# Reshaping a helical minibinder against CheW

The target is the chemotaxis protein CheW from Chloroflexota.

Target sequence: MERQVVVFELANEQYGVDISTVEGIIKLQTITRMPQAPAYVEGVTNLRGNVVPVIDLRTRFDLPKVEPTHDTRIVVAYMDHSKVGMVVDAVSQVLVVPEDAIEPPPPMVTTINSAFITGIAKLQNQLVILLDLGEVLSIQERKELQAIA

Starting binder sequence: NILERLEKIYEKFLDFLMKMTIDDEEELEEAEELIEELEEMIEDLENDADGASAKEKRQLRLAKRTVRRKIRRYRRDRRRRNQ

Computed backbone of the complex, before any changes:
Amino acid sequence: MERQVVVFELANEQYGVDISTVEGIIKLQTITRMPQAPAYVEGVTNLRGNVVPVIDLRTRFDLPKVEPTHDTRIVVAYMDHSKVGMVVDAVSQVLVVPEDAIEPPPPMVTTINSAFITGIAKLQNQLVILLDLGEVLSIQERKELQAIA
Amino acid sequence: NILERLEKIYEKFLDFLMKMTIDDEEELEEAEELIEELEEMIEDLENDADGASAKEKRQLRLAKRTVRRKIRRYRRDRRRRNQ
């Protein structure tokens, strides 16, 4: 029927994840870097006494890195059964998307990026790339993050 | 109109999502103010929605359910911290 998504921005594109998977949205805070972690892992951060791994979605999606701004946020969400923080350029809205506004992703998307894109939401004034958070990291990558936390 | 009021509820809800995971005592007071505003906005819209379409009423029920679920999670987590 309708999906409720949290819309965030990366490199001037809008992405959406299901609001049910979002634990919270926090301002960028101290991230403890981890030597020898994969490039997409920023490190870990303390969230209410819990160690939460933080990934850099720009690096994960092969986008150029930028310096953080005042709009930079960490979206804390569940990927499968684990909490993960995702650094994003901004969080802009909560959006209600009718199922009939969702189209399949274009077949011309690169192989890695298309694996976690579930659809494109076409609304009157915007396009939102819908993500399956369970597919953003492989099973092995998720296990690596769980070992860190 | 009803859709505009729903948009305002979701804007306020985003503000709440940005406050609900923070331990700062000042932010906790702001989160409770947002909860009160959200609950009032939803109640006022429910009271005004008698003439709303079936789609609008469904979207209001969806918003109410989602907002209340997150508020309950926030209050449960706050109680655990106080123990």
């Amino acid at each position: 029927m309708e999906r409720q998504v949290v819309v965030f921005e990366l490199a001037n594109e809008q992405y959406g994840v299901d609001i049910s998977t979002v634990e919270g949205i926090i301002k960028l805070q101290t991230i403890t870097r981890m030597p020898q972690a994969p490039a997409y892992v920023e490190g870990v951060t303390n969230l209410r006494g819990n160690v939460v791994p933080v990934i850099d979605l720009r690096t994960r999606f092969d986008l150029p890195k930028v310096e953080p701004t005042h709009d930079t946020r960490i979206v804390v969400a569940y990927m499968d059964h684990s909490k993960v923080g995702m650094v994003v350029d901004a969080v802009s809205q909560v959006l209600v998307v009718p199922e009939d506004a969702i189209e399949p992703p274009p077949p011309m998307v690169t192989t890695i990026n298309s694996a976690f894109i579930t659809g494109i939401a076409k609304l009157q004034n915007q396009l939102v790339i819908l993500l399956d958070l369970g597919e953003v990291l492989s099973i092995q990558e998720r296990k690596e993050l769980q070992a860190i936390a | 109109n009803i859709l505009e009021r729903l948009e305002k509820i979701y804007e306020k809800f985003l503000d709440f999502l940005m406050k609900m995971t923070i331990d700062d005592e000042e932010e906790l007071e702001e989160a409770e103010e947002l909860i009160e505003e959200l609950e009032e906005m939803i109640e006022d819209l429910e009271n005004d929605a008698d003439g709303a379409s079936a789609k609008e009423k469904r979207q209001l029920r969806l918003a109410k359910r989602t907002v209340r679920r997150k508020i309950r999670r926030y209050r449960r987590d706050r109680r655990r911290r106080n123990q």

All structures here are computed, and the effect of every sequence change is inferred from a structure prediction model's interface score, not measured.

## 1. T21L + Q59N

The first candidate changes two polar residues of the binder. T21, in the loop after helix 1, only grazes the target, near E23, G24, I26, L47 and R48. Q59, on helix 3, sits at the edge of the interface, lightly touching the target's E2 and V96. The substitutions put a greasy leucine at 21 and a shorter amide at 59.

The candidate is far inferior by the score, and the parent sequence stays as it was. The binder settles in a different predicted pose, where L21 packs against I19, V22 and I25 and pairs with I25 backbone to backbone. N59 makes no lasting contact, perhaps because its side chain is shorter. With the whole pose shifted, neither substitution can be judged alone.

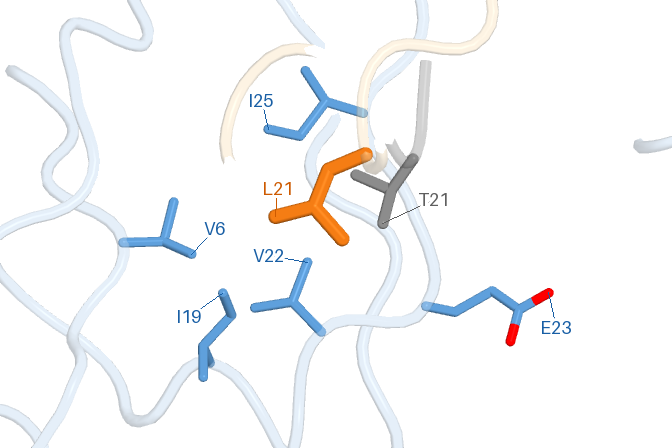
T21L in the binder, with the old binder laid onto the new pose (old side chain gray, new one orange) and target residues V6, I19, V22, E23 and I25 in blue. Throughout, dashed lines are the polar contacts of just the one model drawn; the discussion ignores those that don't recur across predictions.

## 2. M18F + T21R

M18 lies on helix 1 and packs against the target's I25 and V91. Here it becomes phenylalanine, which is aromatic and bulkier, while the loop residue T21, still a marginal contact, becomes a long, positively charged arginine.

This candidate is inferior by the score, so the parent sequence is kept. F18 holds on to I25 and V91 and adds the target's R73; R21 packs on I26 and hydrogen-bonds to Q29. The binder's M20 also gains a contact with the target's E23. These contacts are richer than the old ones, so they do not explain the drop.

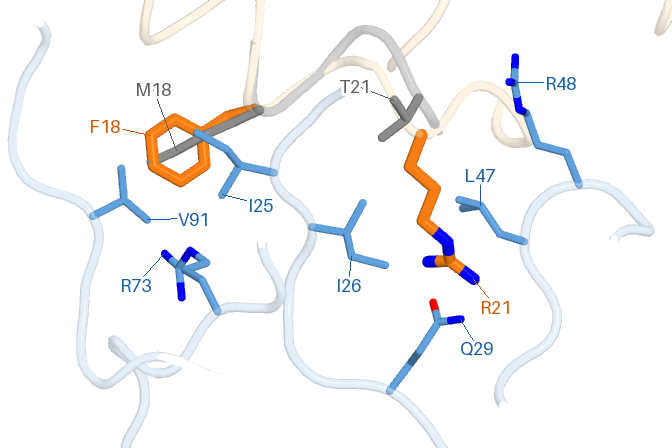
T21R and M18F in the binder, with target residues I25, I26, Q29, L47, R48, R73 and V91.

## 3. L17W + L62H

L17 is a central helix 1 residue: it packs on the target's I19 and I25 and shares a backbone hydrogen bond with I25. L62, on helix 3, packs on Q4. The candidate places a much larger tryptophan at 17 and a polar histidine at 62.

By the score it is far inferior, and the parent sequence carries on unchanged. W17 does reach more of the target, touching V6, I19, V22, E23, G24 and I25, but H62 hardly meets Q4. Elsewhere M18 loses V91, T66 loses its packing on Q4, and K70 loses its hydrogen bond to the backbone of I19. One plausible reading is that the bulk of tryptophan disturbs its neighbors, though H62 may share the blame.

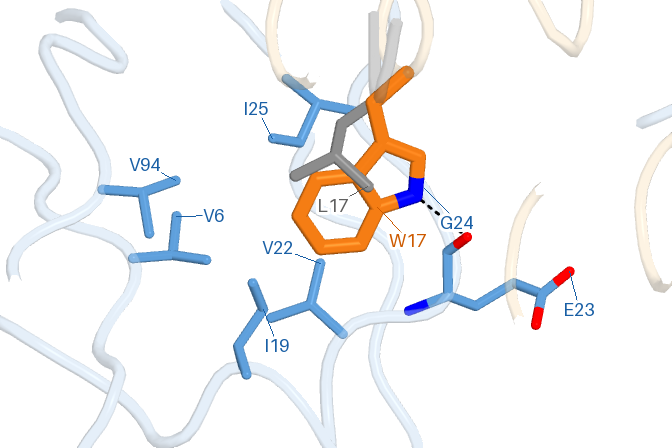
L17W in the binder, with target residues V6, I19, V22, E23, G24, I25 and V94.

## 4. F13H + R73H

Two histidines go in. F13, on helix 1, packs its ring on the target's I19. The binder's R73, on helix 3, forms a salt bridge with the target's E23.

The result is far inferior by the score; the parent sequence remains. H13 still rests on I19, and H73 keeps a hydrogen bond to E23, but the salt bridge is gone. Histidine is often uncharged, so it is probably a weaker partner for a glutamate than arginine is. The more polar ring at 13 could matter too, and the two effects cannot be separated.

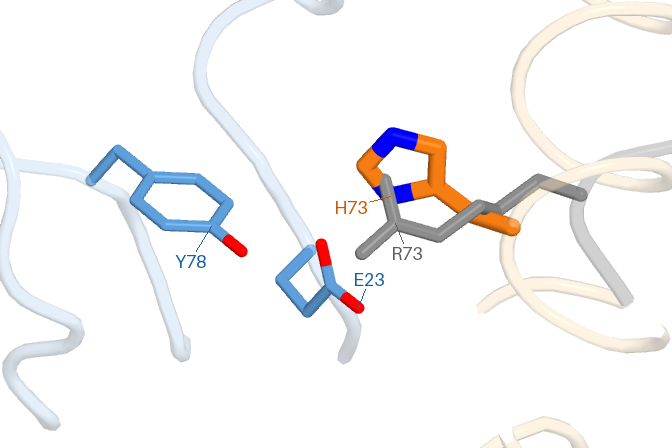
R73H in the binder, with target residues E23 and Y78.

## 5. L14Q + R58V + R73E

L14 packs on the target's Q93 and V94 from helix 1. On helix 3, R58 forms a salt bridge with E2, and the binder's R73 forms one with E23. The three substitutions bring in a polar amide, a small greasy side chain and a reversed charge.

The score places this candidate far inferior, and the parent sequence holds. The model no longer settles on a trustworthy placement of the binder, so no new contacts can be read. Losing two charge pairs, with E73 now carrying the same charge as the target's E23, is a likely contributor, but three changes came together.

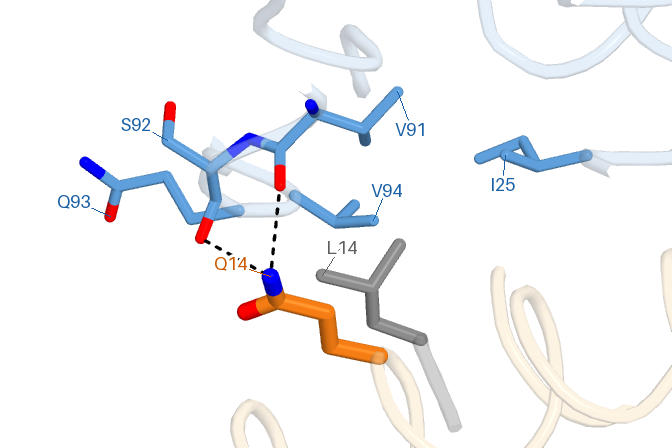
L14Q in the binder, with target residues I25, V91, S92, Q93 and V94.

## 6. Y10F + K70E + R73K

Y10, on helix 1, hydrogen-bonds to the target's Q4 and packs on V94 and V96. K70, on helix 3, hydrogen-bonds through its side chain to the backbone of I19 and V22. The binder's R73 pairs with E23. Phenylalanine keeps the ring at 10 but drops the hydroxyl, K70E reverses a charge, and R73K preserves one.

Again the candidate is far inferior by the score, leaving the parent sequence in place. Its predicted pose is too uncertain to interpret. Phenylalanine cannot make tyrosine's hydrogen bond to Q4, which may contribute, but K70E is an equally open suspect.

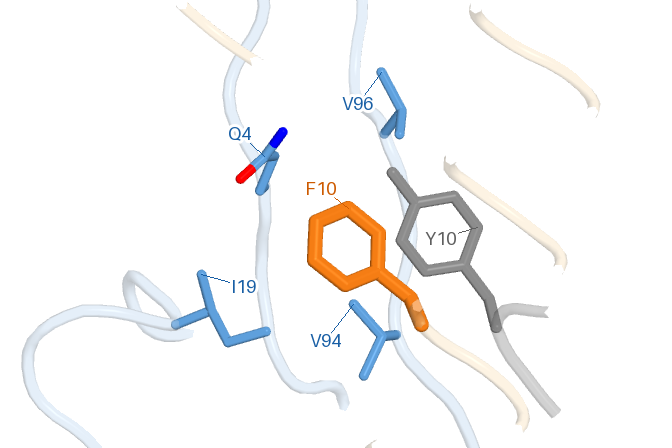
Y10F in the binder, with target residues Q4, I19, V94 and V96.

## 7. Y10V + M18E

Y10 changes again, this time to valine, which has neither ring nor hydroxyl. Beside it on helix 1, M18, which packs on the target's I25 and V91, becomes a negatively charged glutamate.

This pair is far inferior by the score, and the parent sequence is retained. The model gives no dependable arrangement of the complex. Valine is probably too small to cover V94 and V96 as tyrosine does, though from this candidate alone M18E could be at fault instead.

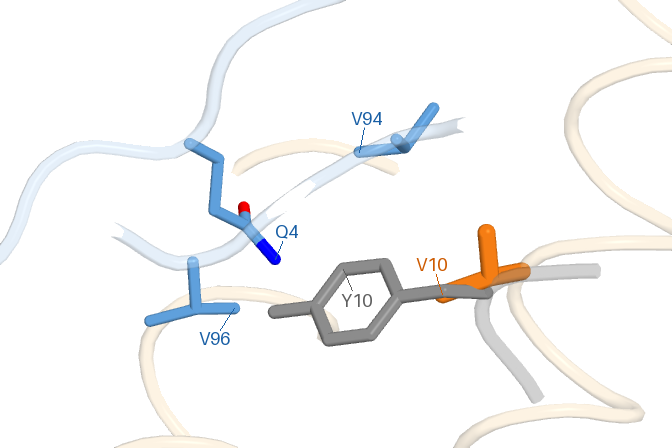
Y10V in the binder, with target residues Q4, V94 and V96.

## 8. M18E + L62M + K70Y

M18E returns with new company. L62, which packs on the target's Q4, becomes the more flexible methionine. K70, whose side chain hydrogen-bonds to the backbone of I19 and V22, becomes tyrosine.

This candidate is superior by the score and becomes the new parent sequence. E18 still packs on I25 and now forms a salt bridge with the target's R73. M62 touches E2 as well as Q4 and adds a hydrogen bond from its own backbone to Q4, while Y70 keeps the hydrogen bonds that K70 made. L17 gives up its packing on I19. Opposite charges at E18 and the target's R73 offer a sensible reason for the gain, though the three substitutions are not separated.

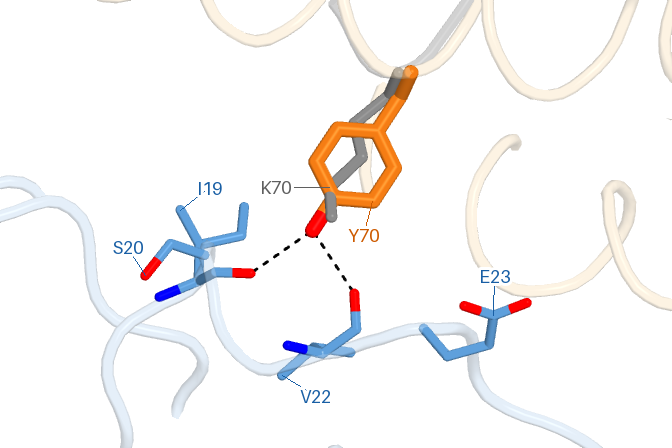
K70Y in the binder, with target residues I19, S20, V22 and E23.

## 9. Y10F + M62Q + T66Y

Y10 still hydrogen-bonds to the target's Q4 and covers V94 and V96. M62 packs on E2 and Q4, and T66, also on helix 3, hydrogen-bonds to Q4 and packs on Q4 and I19. The candidate removes the hydroxyl at 10, puts a polar amide at 62 and a far larger side chain at 66.

It is far inferior by the score, and the parent sequence does not change. No reliable pose emerges. All three positions meet around Q4, and tyrosine may simply be too big for the place threonine occupies, but the contacts cannot confirm it.

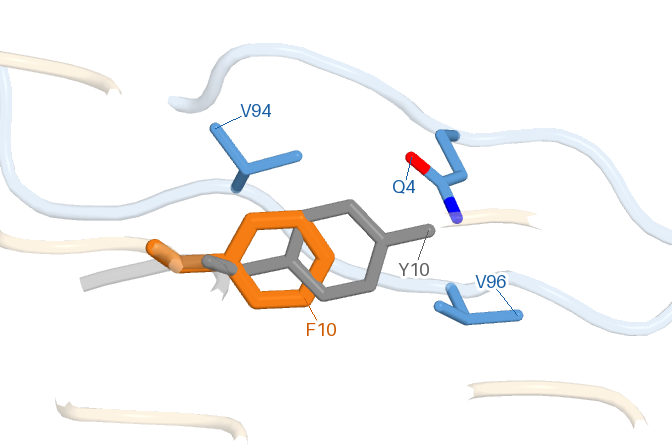
Y10F in the binder, with target residues Q4, V94 and V96.

## 10. E7K + R65N

E7 on helix 1 and R65 on helix 3 have no lasting contact with the target. One substitution reverses a charge and the other removes one.

The candidate is on a par with the parent sequence by the score, and the parent is kept. K7 and N65 do not engage the target either; the only listed difference is that T21 now packs on G24. Residues this far from the target probably have little direct influence on the interface.

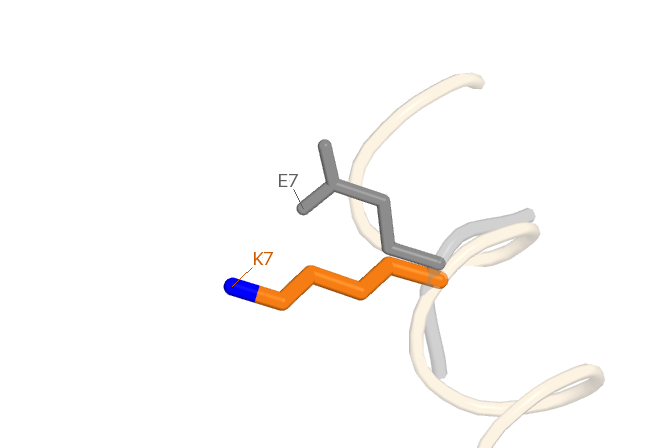
E7K in the binder, with no target residue close enough to be drawn.

## 11. F13D + E18R

F13 packs on the target's I19. E18 packs on I25 and forms its salt bridge with the target's R73. The substitutions put a negative charge in place of the ring and turn the glutamate into a positively charged arginine.

By the score the candidate is far inferior, so the parent sequence stands. The predicted placement is not dependable. R18 would carry the same charge as the target's R73, and D13 would set a charge against greasy I19; either could hurt, and they were not tried apart.

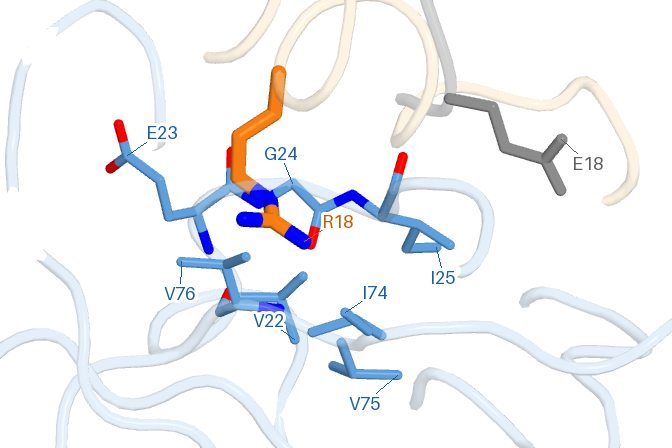
E18R in the binder, with the variant laid onto the earlier design's pose and target residues V22, E23, G24, I25, I74, V75 and V76.

## 12. T21L + Q59Y

T21L comes back, now on a different parent sequence and with a different partner. T21 still only brushes the target's E23, G24, I25, I26, L47 and R48. Q59 hydrogen-bonds to E2, and here it becomes a large aromatic tyrosine.

The candidate is superior by the score and is carried forward as the parent sequence. L21 packs on E23, G24, I26, L47 and V76, and Y59 packs on E2 and V96. Y70 also gains packing on I19, while T66 loses its packing on Q4. Larger, greasier side chains probably cover these spots better, although the two contributions remain unseparated.

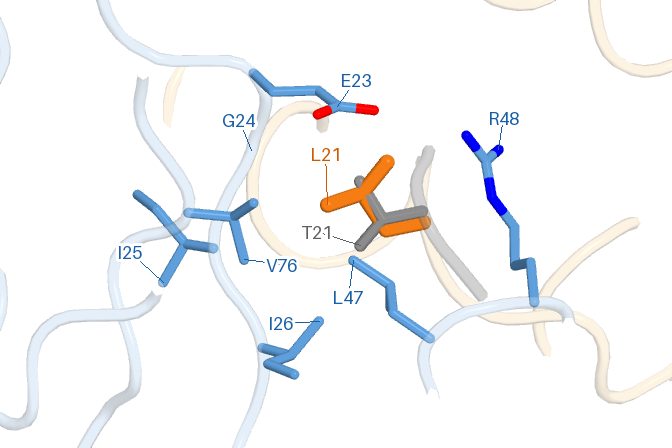
T21L in the binder, with target residues E23, G24, I25, I26, L47, R48 and V76.

## 13. Y10S + L21E

Y10 has its hydrogen bond to the target's Q4 and its packing on V94 and V96. L21 has its greasy contacts with I26, L47 and V76, along with E23 and G24. Serine is tiny by comparison with tyrosine, and glutamate brings a negative charge to the loop.

This one is far inferior by the score; the parent sequence is unchanged. S10 just reaches V94, and L14 loses Q93 and V94. E21 finds a salt bridge with the target's R48 but sits near E23, which has the same charge. The small serine probably leaves the surface around V94 poorly covered, though L21E may also contribute.

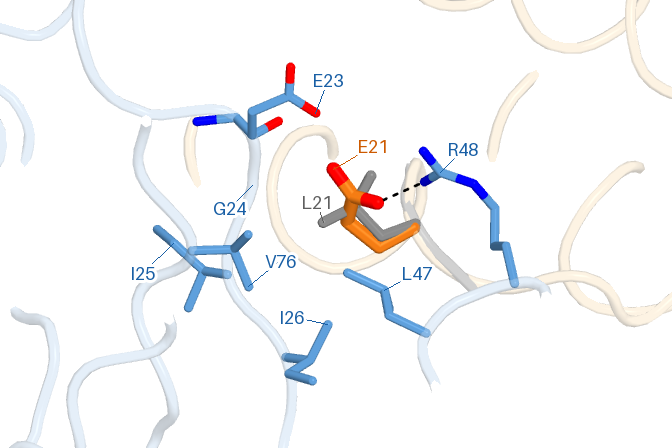
L21E in the binder, with target residues E23, G24, I25, I26, L47, R48 and V76.

## 14. D23E + D24S + L60F

D23, in the binder's loop, packs on the target's R48. D24 next to it and L60 on helix 3 do not touch the target. D23E lengthens an acid without changing its charge; the other two alter residues outside the interface.

By the score, the candidate is level with the parent sequence, which is retained. The binder's E23 packs on R48 just as D23 did, and S24 and F60 stay clear of the target. Keeping the negative charge beside R48 likely explains why so little changes.

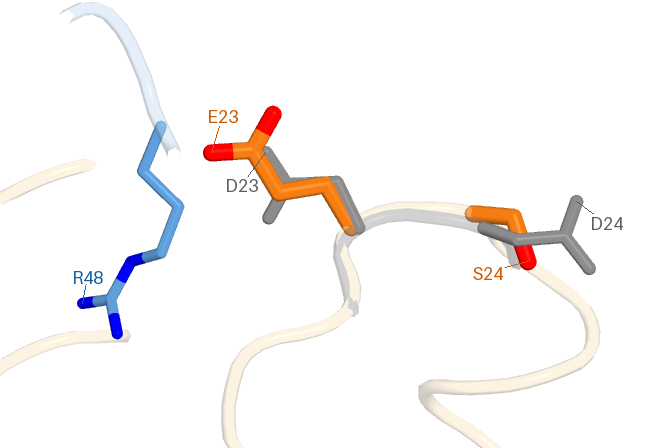
D23E and D24S in the binder, with target residue R48.

## 15. L6I + D23E + Y74W

D23E appears again, with D23 packing on the target's R48 as before. L6 on helix 1 and Y74 on helix 3 make no contact with the target, and each is swapped for a side chain of similar character.

The score shows no real difference, and the parent sequence continues. The binder's E23 now forms a salt bridge with R48 as well as packing on it, and the binder's I22 gains a contact with I26. These additions bring no visible benefit, and the contacts do not say why.

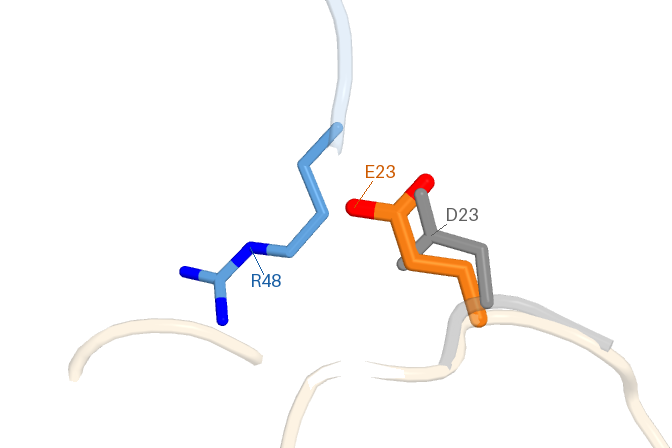
D23E in the binder, with target residue R48.

## 16. D23E + E40Q + R65N

The same acid swap at 23, against the target's R48, is joined by two changes that each remove a charge: E40 on helix 2 and R65 on helix 3, both away from the target.

This candidate matches the parent sequence by the score, and the parent is kept. The binder's E23 packs on R48, and Q40 and N65 remain out of contact. Aspartate and glutamate seem interchangeable here, presumably because they share a charge.

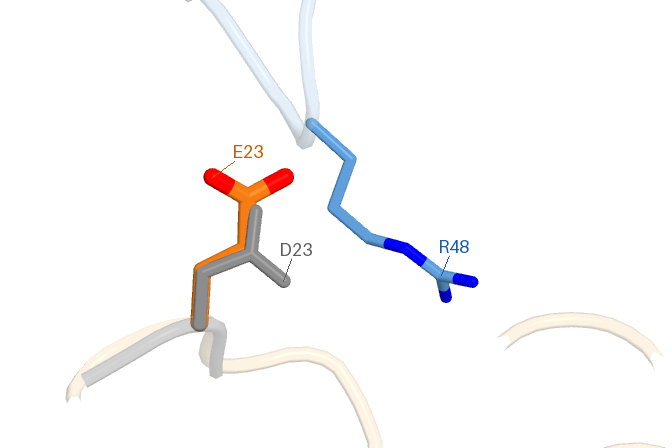
D23E in the binder, with target residue R48.

## 17. L21I + D23F + R73W

L21 packs on the target's E23, G24, I26, L47 and V76; D23 packs on R48; and the binder's R73 now only skims V22 and E23. Isoleucine is a branched relative of leucine, while phenylalanine and tryptophan replace charged side chains with aromatic ones.

The candidate is inferior by the score, and the parent sequence stays. I21 loses E23 and L47 but touches R48. F23 turns to I26 and L47, and W73 packs on E23. Phenylalanine has no charge to offer R48, which may be part of the cost, but three substitutions share the result.

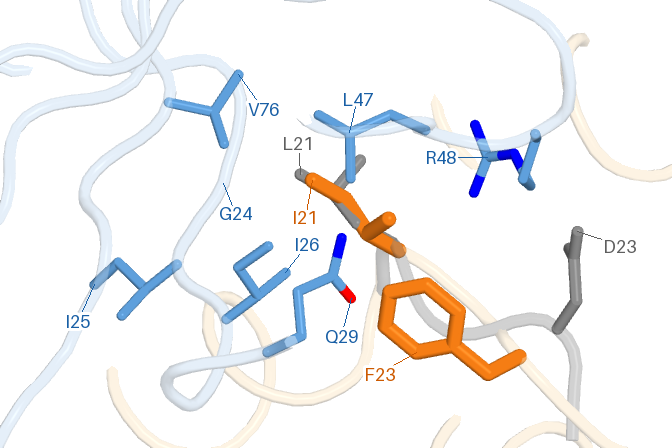
L21I and D23F in the binder, with target residues G24, I25, I26, Q29, L47, R48 and V76.

## 18. D23E + Y74W

The last candidate pairs D23E, facing the target's R48, with Y74W on helix 3, out of the target's reach.

It is equivalent to the parent sequence by the score, which therefore remains. The binder's E23 packs on R48 and forms a salt bridge with it, while W74 touches nothing on the target. As before, one acid appears to serve as well as the other.

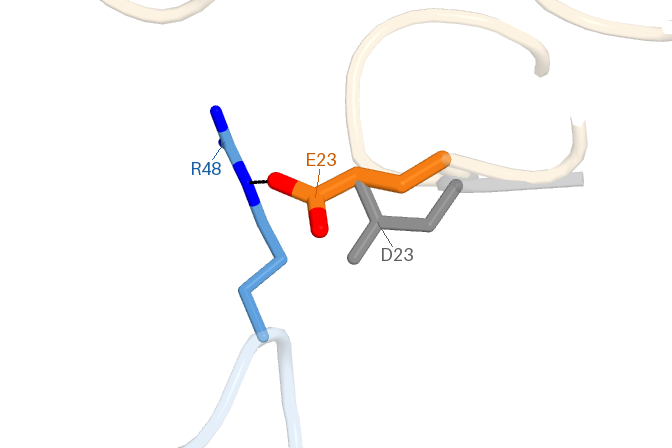
D23E in the binder, with target residue R48.

## The final design

The best design overall is the candidate from trial 12. It carries M18E, T21L, Q59Y, L62M and K70Y, and is far superior to the starting sequence by the score.

Final binder sequence: NILERLEKIYEKFLDFLEKMLIDDEEELEEAEELIEELEEMIEDLENDADGASAKEKRYLRMAKRTVRRYIRRYRRDRRRRNQ

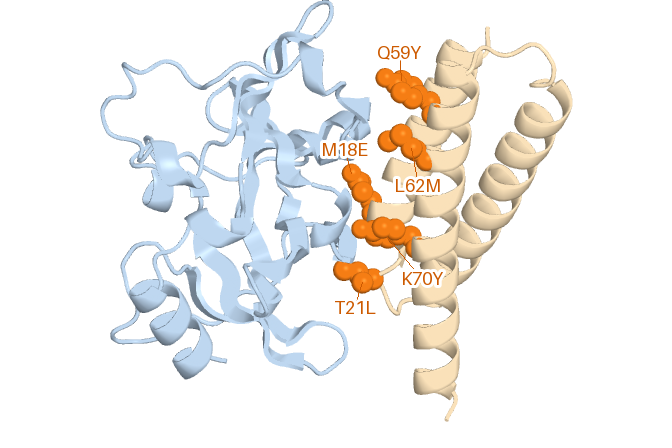
The whole final complex, with the target pale blue, the binder pale orange and the side chains that differ from the start shown as orange spheres.

## What this target wants from a binder

The predictions favor a helix 1 that lays greasy and aromatic side chains over the target's strands. Position 10 favors tyrosine, which offers both a ring for V94 and V96 and a hydrogen bond to Q4: phenylalanine, valine and serine all appear only in far inferior candidates, though never alone. Position 13 favors phenylalanine against I19, with histidine and aspartate faring badly in company. Leucine is the safer choice at 14 and 17, where glutamine and tryptophan respectively came with large losses.

Charge needs matching to its surroundings. Glutamate at 18 suits the target's R73, and arginine there is best avoided. An acid at 23 suits R48, with aspartate and glutamate about equal. Arginine at 58 pairs with the target's E2. Arginine at 73 is the cautious choice near the target's E23, since every replacement tried sits in an inferior candidate, but none was tested by itself.

In the loop, leucine at 21 is favored in the final pose, while arginine, glutamate and isoleucine all belong to inferior combinations. On helix 3, the predictions favor tyrosine at 59 and 70, methionine at 62 and the small threonine at 66. Polar replacements at 62 and a negative charge at 70 are risky, with the usual doubt about their partners. Positions facing away from the target, such as 7, 65 and 74, tolerate change but offer little to gain.